Minibinder design against a RelE/ParE family toxin

The binder covers a surface formed by the target's N-terminal strand and the helices beside it, where exposed backbone and hydrophobic side chains lie among positively charged residues. The target is a type II toxin-antitoxin system RelE/ParE family toxin from Sphingobacteriaceae, and the sequence used may be one domain of it.

Target sequence: MAKRLVISKKAYTDIDKIVEFNNYRNKSKTYSEKFIKNLQKQLTLLVKHPLIGKHTDMPDTLLLVWDNYYIFYIDNEDTIEIRSIYHQRENVPFK

Starting design: PLNVMIFEDDGEVQVWVQDEEGNMEGAALPESKKDEVLEFFSNPDRTIEEAAAFFEEHADIIIEF

Backbone model:
């Protein structure tokens, strides 16, 4: 029986922005392709170990610090929902 | 036809599919299912609906967008 990893519309947009920013900055798709592969791997590990994140001031929202990114997610019994992804140098509400 | 990306890492097979309309599905499957994945996607006429059904049957983790 499969577990679900749900990428919210906000998180999808966050990922798209990260990819576009790095493609522009690096003038290459190489970093973004590696980023997507490693992000997918990290998110599937998060499904297997949902309690590795830290509690935040937001209700029911957990934070995973991975690489240079903050990943905000919700752990629902059989579903992990990724709510947003920010680069550590961005101004985020909970840092 | 589907754009299919298959990655192997640490005992897992990770699959990402996107059709021409931009619809996407993803999954993580046990490495023991690698040959089934490769055989399934060797058919160039696979649809994203067929991929989603395959993932429901075989995957440990389904990634929804």
């Amino acid at each position: 029986m499969a577990k679900r990893l749900v990428i919210s519309k906000k998180a999808y947009t966050d990922i798209d922005k990260i990819v576009e920013f790095n493609n522009y900055r690096n003038k290459s798709k190489t970093y973004s392709e590696k980023f997507i592969k490693n992000l997918q791997k990290q998110l599937t590990l998060l499904v297997k170990h949902p309690l590795i994140g830290k509690h935040t001031d937001m209700p029911d929202t957990l934070l995973l610090v991975w690489d240079n990114y903050y990943i905000f997610y919700i752990d629902n019994e059989d579903t992990i929902e990724i709510r947003s992804i920010y680069h550590q140098r961005e101004n985020v509400p909970f840092k | 036809p589907l754009n299919v990306m298959i990655f192997e890492d640490d005992g897992e097979v990770q699959v990402w599919v996107q059709d021409e309309e931009g619809n996407m599905e993803g999954a993580a499957l046990p490495e023991s299912k690698k040959d089934e994945v490769l055989e399934f996607f060797s058919n160039p006429d696979r649809t994203i609906e067929e991929a989603a059904a395959f993932f429901e049957e075989h995957a440990d983790i389904i990634i929804e967008f």

The 65-residue minibinder pairs its fourth strand with the target's strand from K3 to I7, while side chains on its other strands meet the helices. All structures and outcomes here come from computation, and none is an experimental measurement. Each round makes one or more replacements in the current lead, initially the starting design, and is compared with it.

Round 1. D9N/E12K/I63M comes out behind in the prediction. In the current lead, D9 on strand 1 and E12 on strand 2 form salt bridges with target K41 and K48, respectively, while I63 on strand 4 rests against target L5, I7 and Q40. The variant cannot be placed reliably. Added positive charge near the target's lysines may contribute, but the replacements are not tested separately.

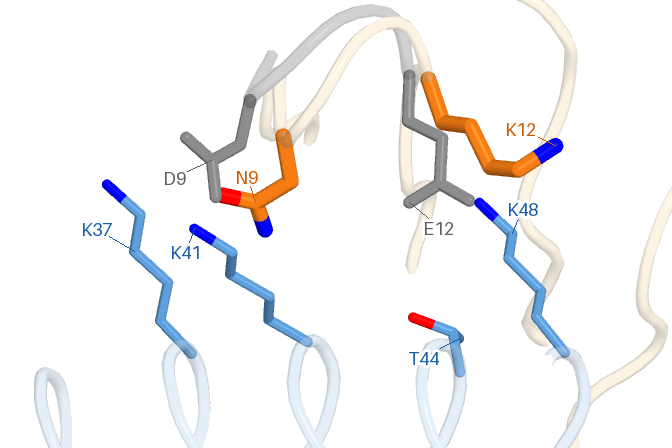
D9N/E12K laid onto the earlier design's pose, with old side chains in gray, new ones in orange and target K37, K41, T44 and K48 in blue. Here and below, any dashes link polar atoms that lie close in one sampled model; the text goes by what most predictions agree on, which may be fewer bonds.

Round 2. With F7I/E56R/D60W, the modelled interface deteriorates. Beforehand, binder F7 on strand 1 touches target K37, E56 on helix 2 pairs with target R4, and D60 on strand 4 bonds to target K3 through the backbone. No dependable binding arrangement emerges afterward. An arginine facing R4 could be repelled, although either of the other replacements may also matter.

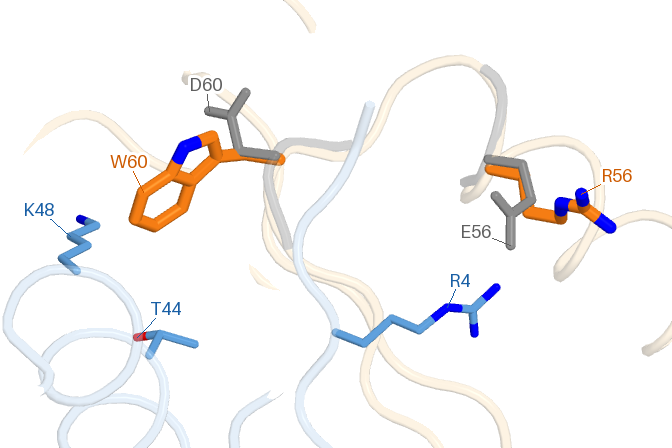
D60W/E56R, shown with target R4, T44 and K48.

Round 3. D60Q leaves the prediction about level and is not kept. Glutamine makes the same backbone hydrogen bond to target K3 as aspartate. That bond involves no side-chain atoms, which probably explains why removing the charge matters little.

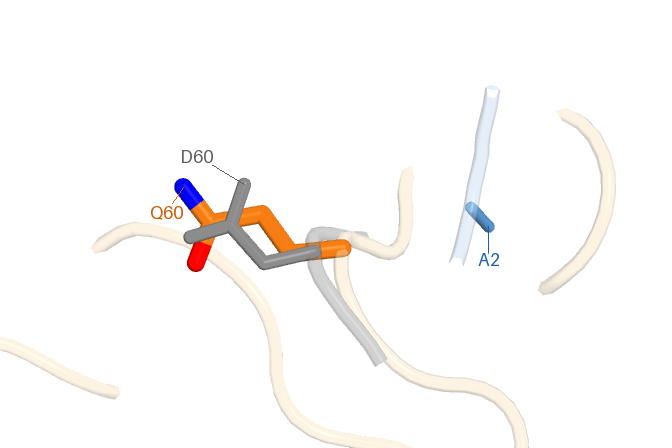
D60Q beside target A2.

Round 4. W16I comes out far ahead in the prediction and becomes the current lead. On strand 2, isoleucine lies against target I36 and Q40, as tryptophan does before it. The differences appear nearby: binder F7 now also reaches target K41, and binder Q14 trades its packing against target Q40 and K41 for a hydrogen bond to Q40. A smaller, beta-branched side chain suits a strand and may let the sheet settle more comfortably against the helix.

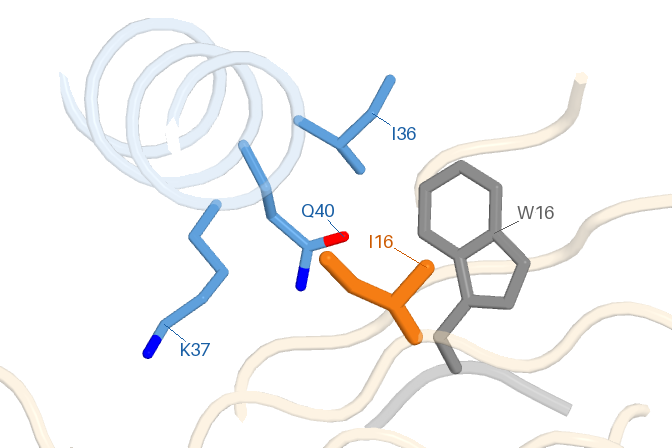
W16I with target I36, K37 and Q40.

Round 5. F7E is expected to hurt binding. The glutamate stays against target K37 and adds a salt bridge to it, but gives up the ring's contact with target K41. Binder Q14 also loses its hydrogen bond to target Q40, and binder I16 parts from target I36. The new charge pair apparently cannot make up for a broad ring lying across the lysines' hydrocarbon stems.

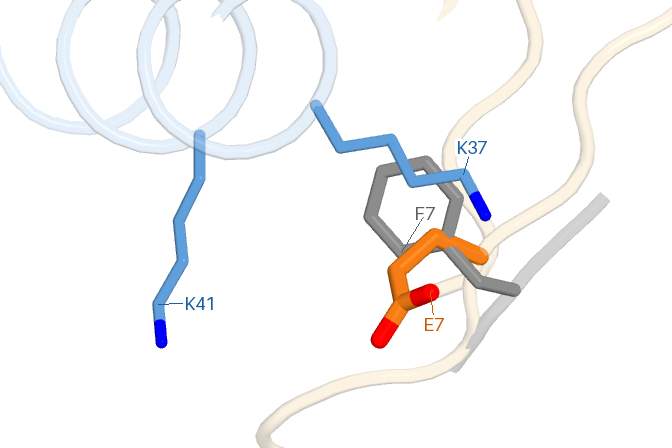
F7E with target K37 and K41.

Round 6. A52R makes no appreciable difference to the prediction, so the current lead stands. Neither alanine nor arginine at this helix 2 position keeps in touch with the target, consistent with a site outside the interface.

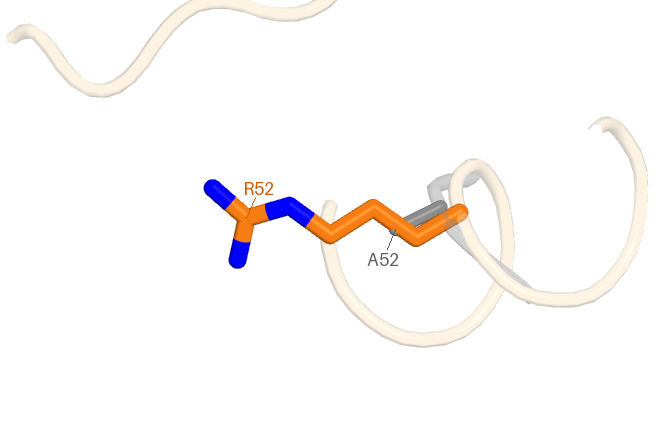
A52R, with no target residue close enough to draw.

Round 7. A27L/I62M/F65S falls far behind in the prediction. In the current lead, A27 on strand 3 makes a backbone hydrogen bond to target Q40. Binder I62 touches target A2 and pairs with the backbone of K3 and L5, while the binder's terminal F65 sits against target I7 and Y12. The variant has no trustworthy placement. Losing the terminal ring is a plausible cause, but so is extra bulk at position 27 or disturbed strand pairing at 62.

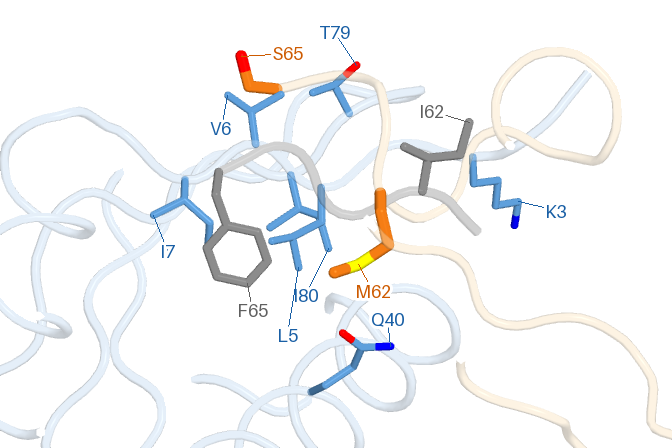
I62M/F65S laid onto the earlier design's pose, with target K3, L5, V6, I7, Q40, T79 and I80.

Round 8. After D60E, the modelled interface is essentially unchanged, and the current lead keeps its aspartate. The longer acid preserves the backbone hydrogen bond to target K3. As with glutamine, the main chain seems to do the work here.

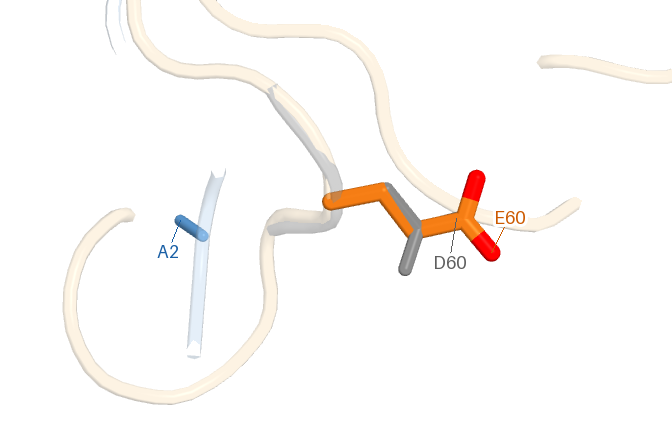
D60E beside target A2.

Round 9. With F7I alone, the modelled interface deteriorates sharply. Isoleucine still touches target K37 but no longer K41. Binder I16 loses contact with target I36, and the backbone hydrogen bonds from binder V15 to target Q40 and from binder G22 to target Y12 disappear. A new salt bridge from binder D10 to target K41 and contact between binder I62 and target R4 do not compensate. Taken with F7E, this suggests that the ring's reach and shape matter beyond simple hydrophobicity.

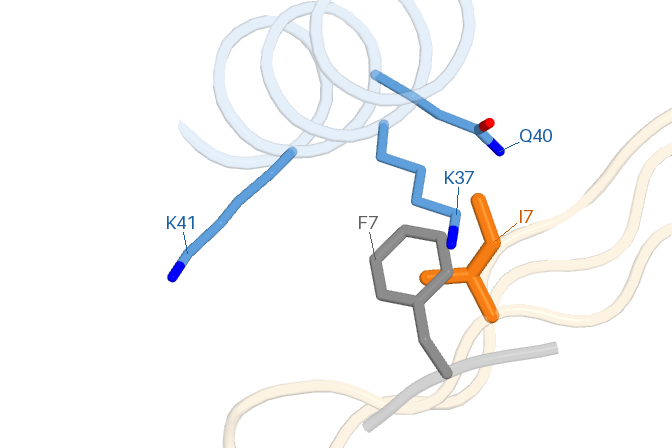
F7I with target K37, Q40 and K41.

Round 10. E12D/Q14R/F65M is expected to hurt binding greatly. The binder adopts a different pose, in which D12 has no lasting partner to replace the salt bridge between E12 and target K48. Position 14 leaves its hydrogen bond with target Q40 to lie against and hydrogen-bond with target Y70, and position 65 moves from target I7 and Y12 to F72 and Y86. These contacts reflect the altered pose, and they do not reveal which replacement causes it.

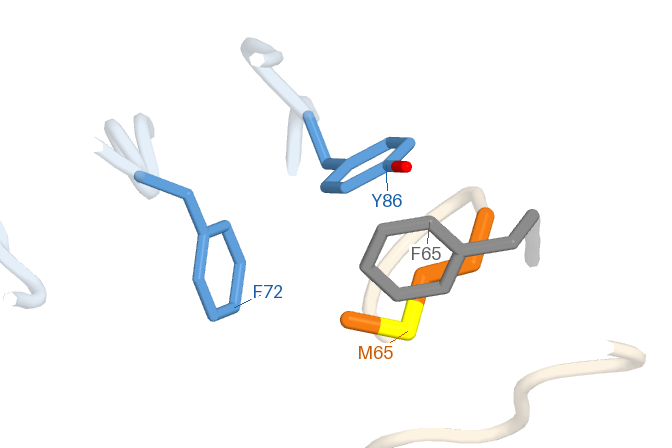
F65M with target F72 and Y86, the old binder laid onto the new pose.

Round 11. M24H comes out behind in the prediction. Methionine on strand 3 leans against target Y12, and histidine keeps that contact while adding a hydrogen bond to it. The contacts do not explain the setback, though they show that an extra hydrogen bond need not improve a prediction.

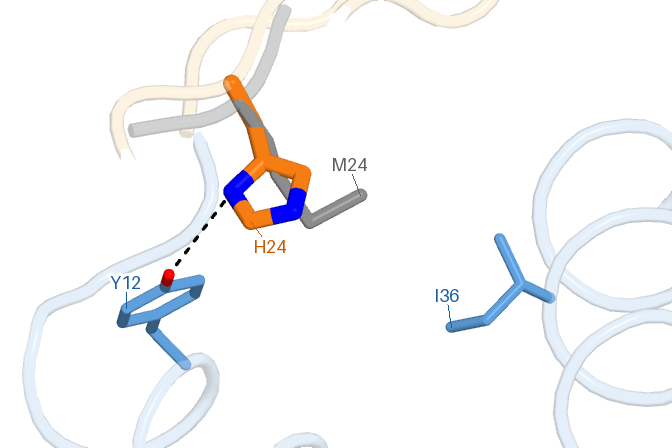
M24H with target Y12 and I36.

Round 12. M5E finishes about even with the current lead in the prediction and is not carried forward. On strand 1, glutamate retains methionine's contact with target K37 and adds a salt bridge, while binder I16 also comes to touch K37. The attraction may be offset by the cost of drawing charged groups away from water.

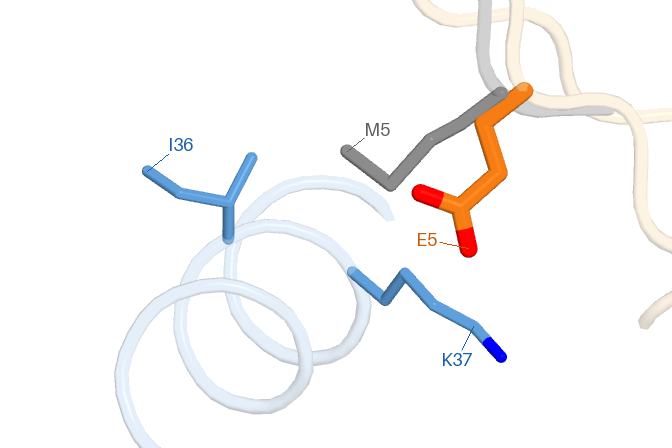
M5E with target I36 and K37.

Round 13. With E12L/E25L/D60E, the modelled interface improves, and all three replacements enter the current lead. Binder L12 only grazes target K48, where glutamate had a salt bridge. Position 25 on strand 3 has no persistent target partner before or after, and E60 keeps the backbone bond to target K3. The salt bridge from binder D9 to target K41 is lost, as is the contact between binder I61 and target K48, so the contacts do not account for the gain. D60E alone is neutral in round 8, which points toward one or both leucines, or the combination.

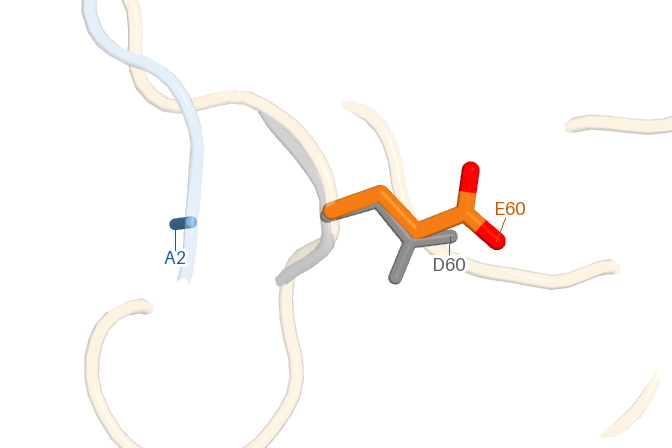
The D60E replacement, shown with target A2.

Round 14. I61L is expected to hurt binding. On strand 4, leucine keeps isoleucine's contacts with target T44 and V47 and also reaches K3 and R4, while binder M5 loses touch with target I36. Despite that wider reach, leucine lacks the beta branch that favors an extended backbone, and it may fit less well between the target's strand and helix.

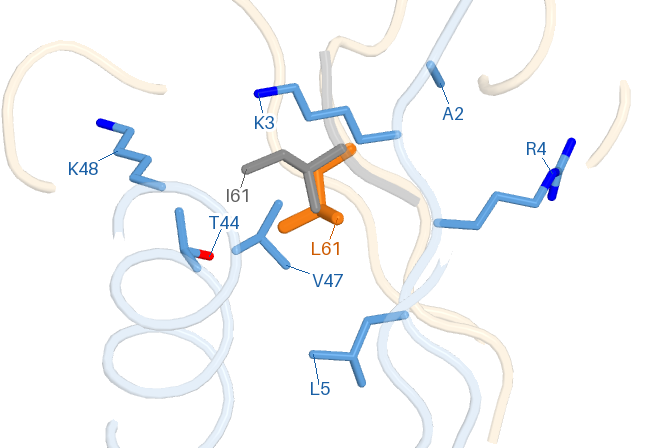
I61L with target A2, K3, R4, L5, T44, V47 and K48.

Round 15. F65Y comes out ahead in the prediction and joins the current lead. The ring remains against target I7 and Y12, and the residue gains a hydrogen bond to target Q40, although binder M5 again loses contact with target I36. The likely benefit is that tyrosine's hydroxyl offers a polar partner without sacrificing the aromatic packing.

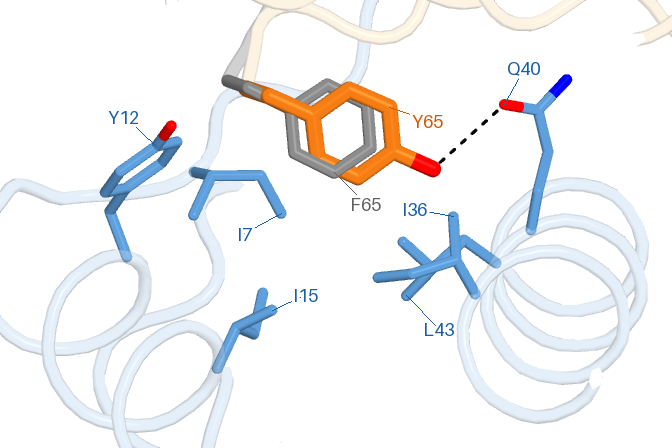
F65Y with target I7, Y12, I15, I36, Q40 and L43.

Round 16. S32D/E49D/E50D is expected neither to help nor to hurt, and it is set aside. Binder position 32 lies on helix 1, and positions 49 and 50 on helix 2. None engages the target consistently in either design, which fits the flat result.

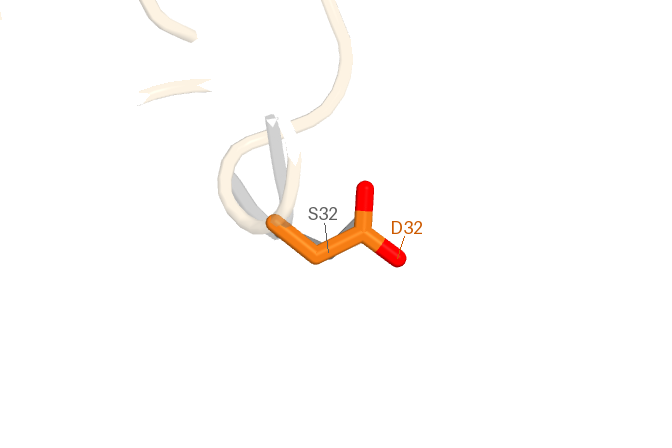
S32D, with no target residue near enough to show.

Round 17. Under E56D, the modelled interface holds steady, and the current lead is retained. The shorter acid still forms the salt bridge with target R4, and binder I62 gains contact with that arginine. Either side-chain length appears able to present the negative charge.

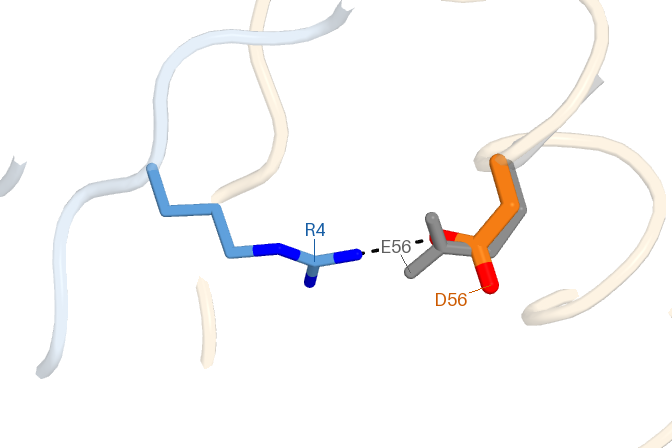
E56D beside target R4.

Round 18. E60G/I61W/E64A comes out far behind in the prediction. All three positions lie on strand 4. In the current lead, E60 bonds to the backbone of target K3, and I61 sits against target T44 and V47. Binder E64 pairs with the backbone of target L5 and I7, touches V6 and forms a salt bridge with R4. Where the variant would sit is uncertain. Glycine's flexibility, tryptophan's bulk and the missing charge could each unsettle the strand pairing.

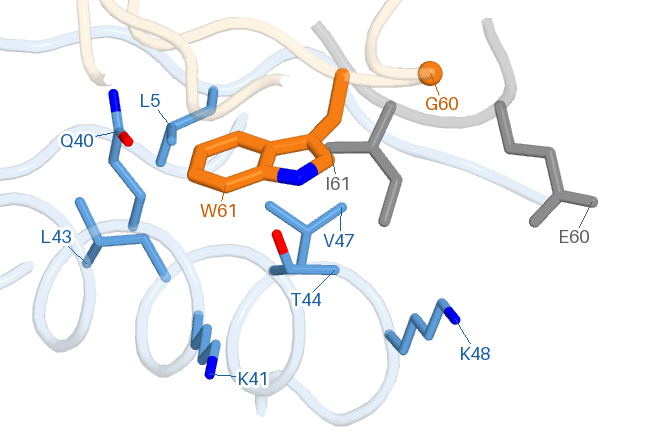
I61W/E60G with target L5, Q40, K41, L43, T44, V47 and K48.

The best design overall is the lead from round 15, carrying E12L/W16I/E25L/D60E/F65Y. It comes out far ahead of the starting design in the prediction, and its interface is modelled with confidence.

Final design: PLNVMIFEDDGLVQVIVQDEEGNMLGAALPESKKDEVLEFFSNPDRTIEEAAAFFEEHAEIIIEY

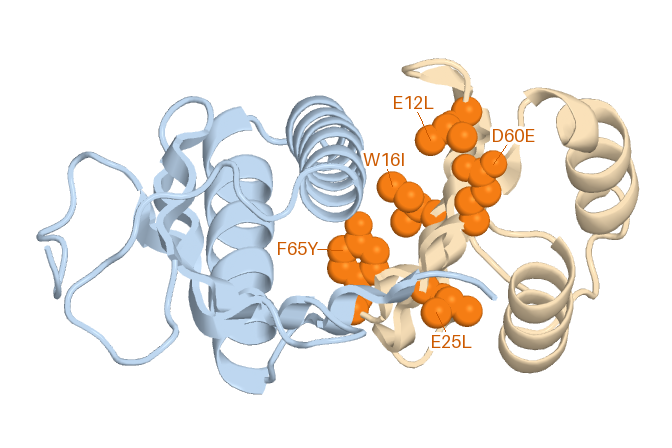
The whole final complex, with the target in pale blue, the binder in pale orange and the side chains that differ from the start as orange spheres.

Against this target, the predictions favor a binder strand, positions 60 to 64, that pairs with the backbone of target K3, L5 and I7. Position 60 accepts aspartate, glutamate or glutamine, whereas 61 prefers isoleucine to leucine against target T44 and V47. Binder I62 and I63 add hydrophobic contact, and acids at 56 and 64 pair with target R4. At 65, the favored residue is tyrosine, which covers target I7 and Y12 and hydrogen-bonds to Q40.

Over the helical surface, the predictions favor phenylalanine at binder position 7, across target K37 and K41, and a compact isoleucine at 16, against target I36 and Q40. Target Q40 is a polar hub, also bonded by binder Q14 and the backbones of V15 and A27. Methionine is preferred to histidine at binder position 24, for reasons that remain unclear.

Individual salt bridges to the target's lysines appear less decisive. Adding one to K37 brings no predicted gain, and the final design does without an acid at position 12, although its D10 pairs with target K48. The predictions argue against removing the ring at 7 or keeping tryptophan at 16. More tentatively, since the evidence comes from combined replacements, they also discourage new positive charges facing this basic surface, loss of the terminal aromatic ring, and drastic changes to the pairing strand.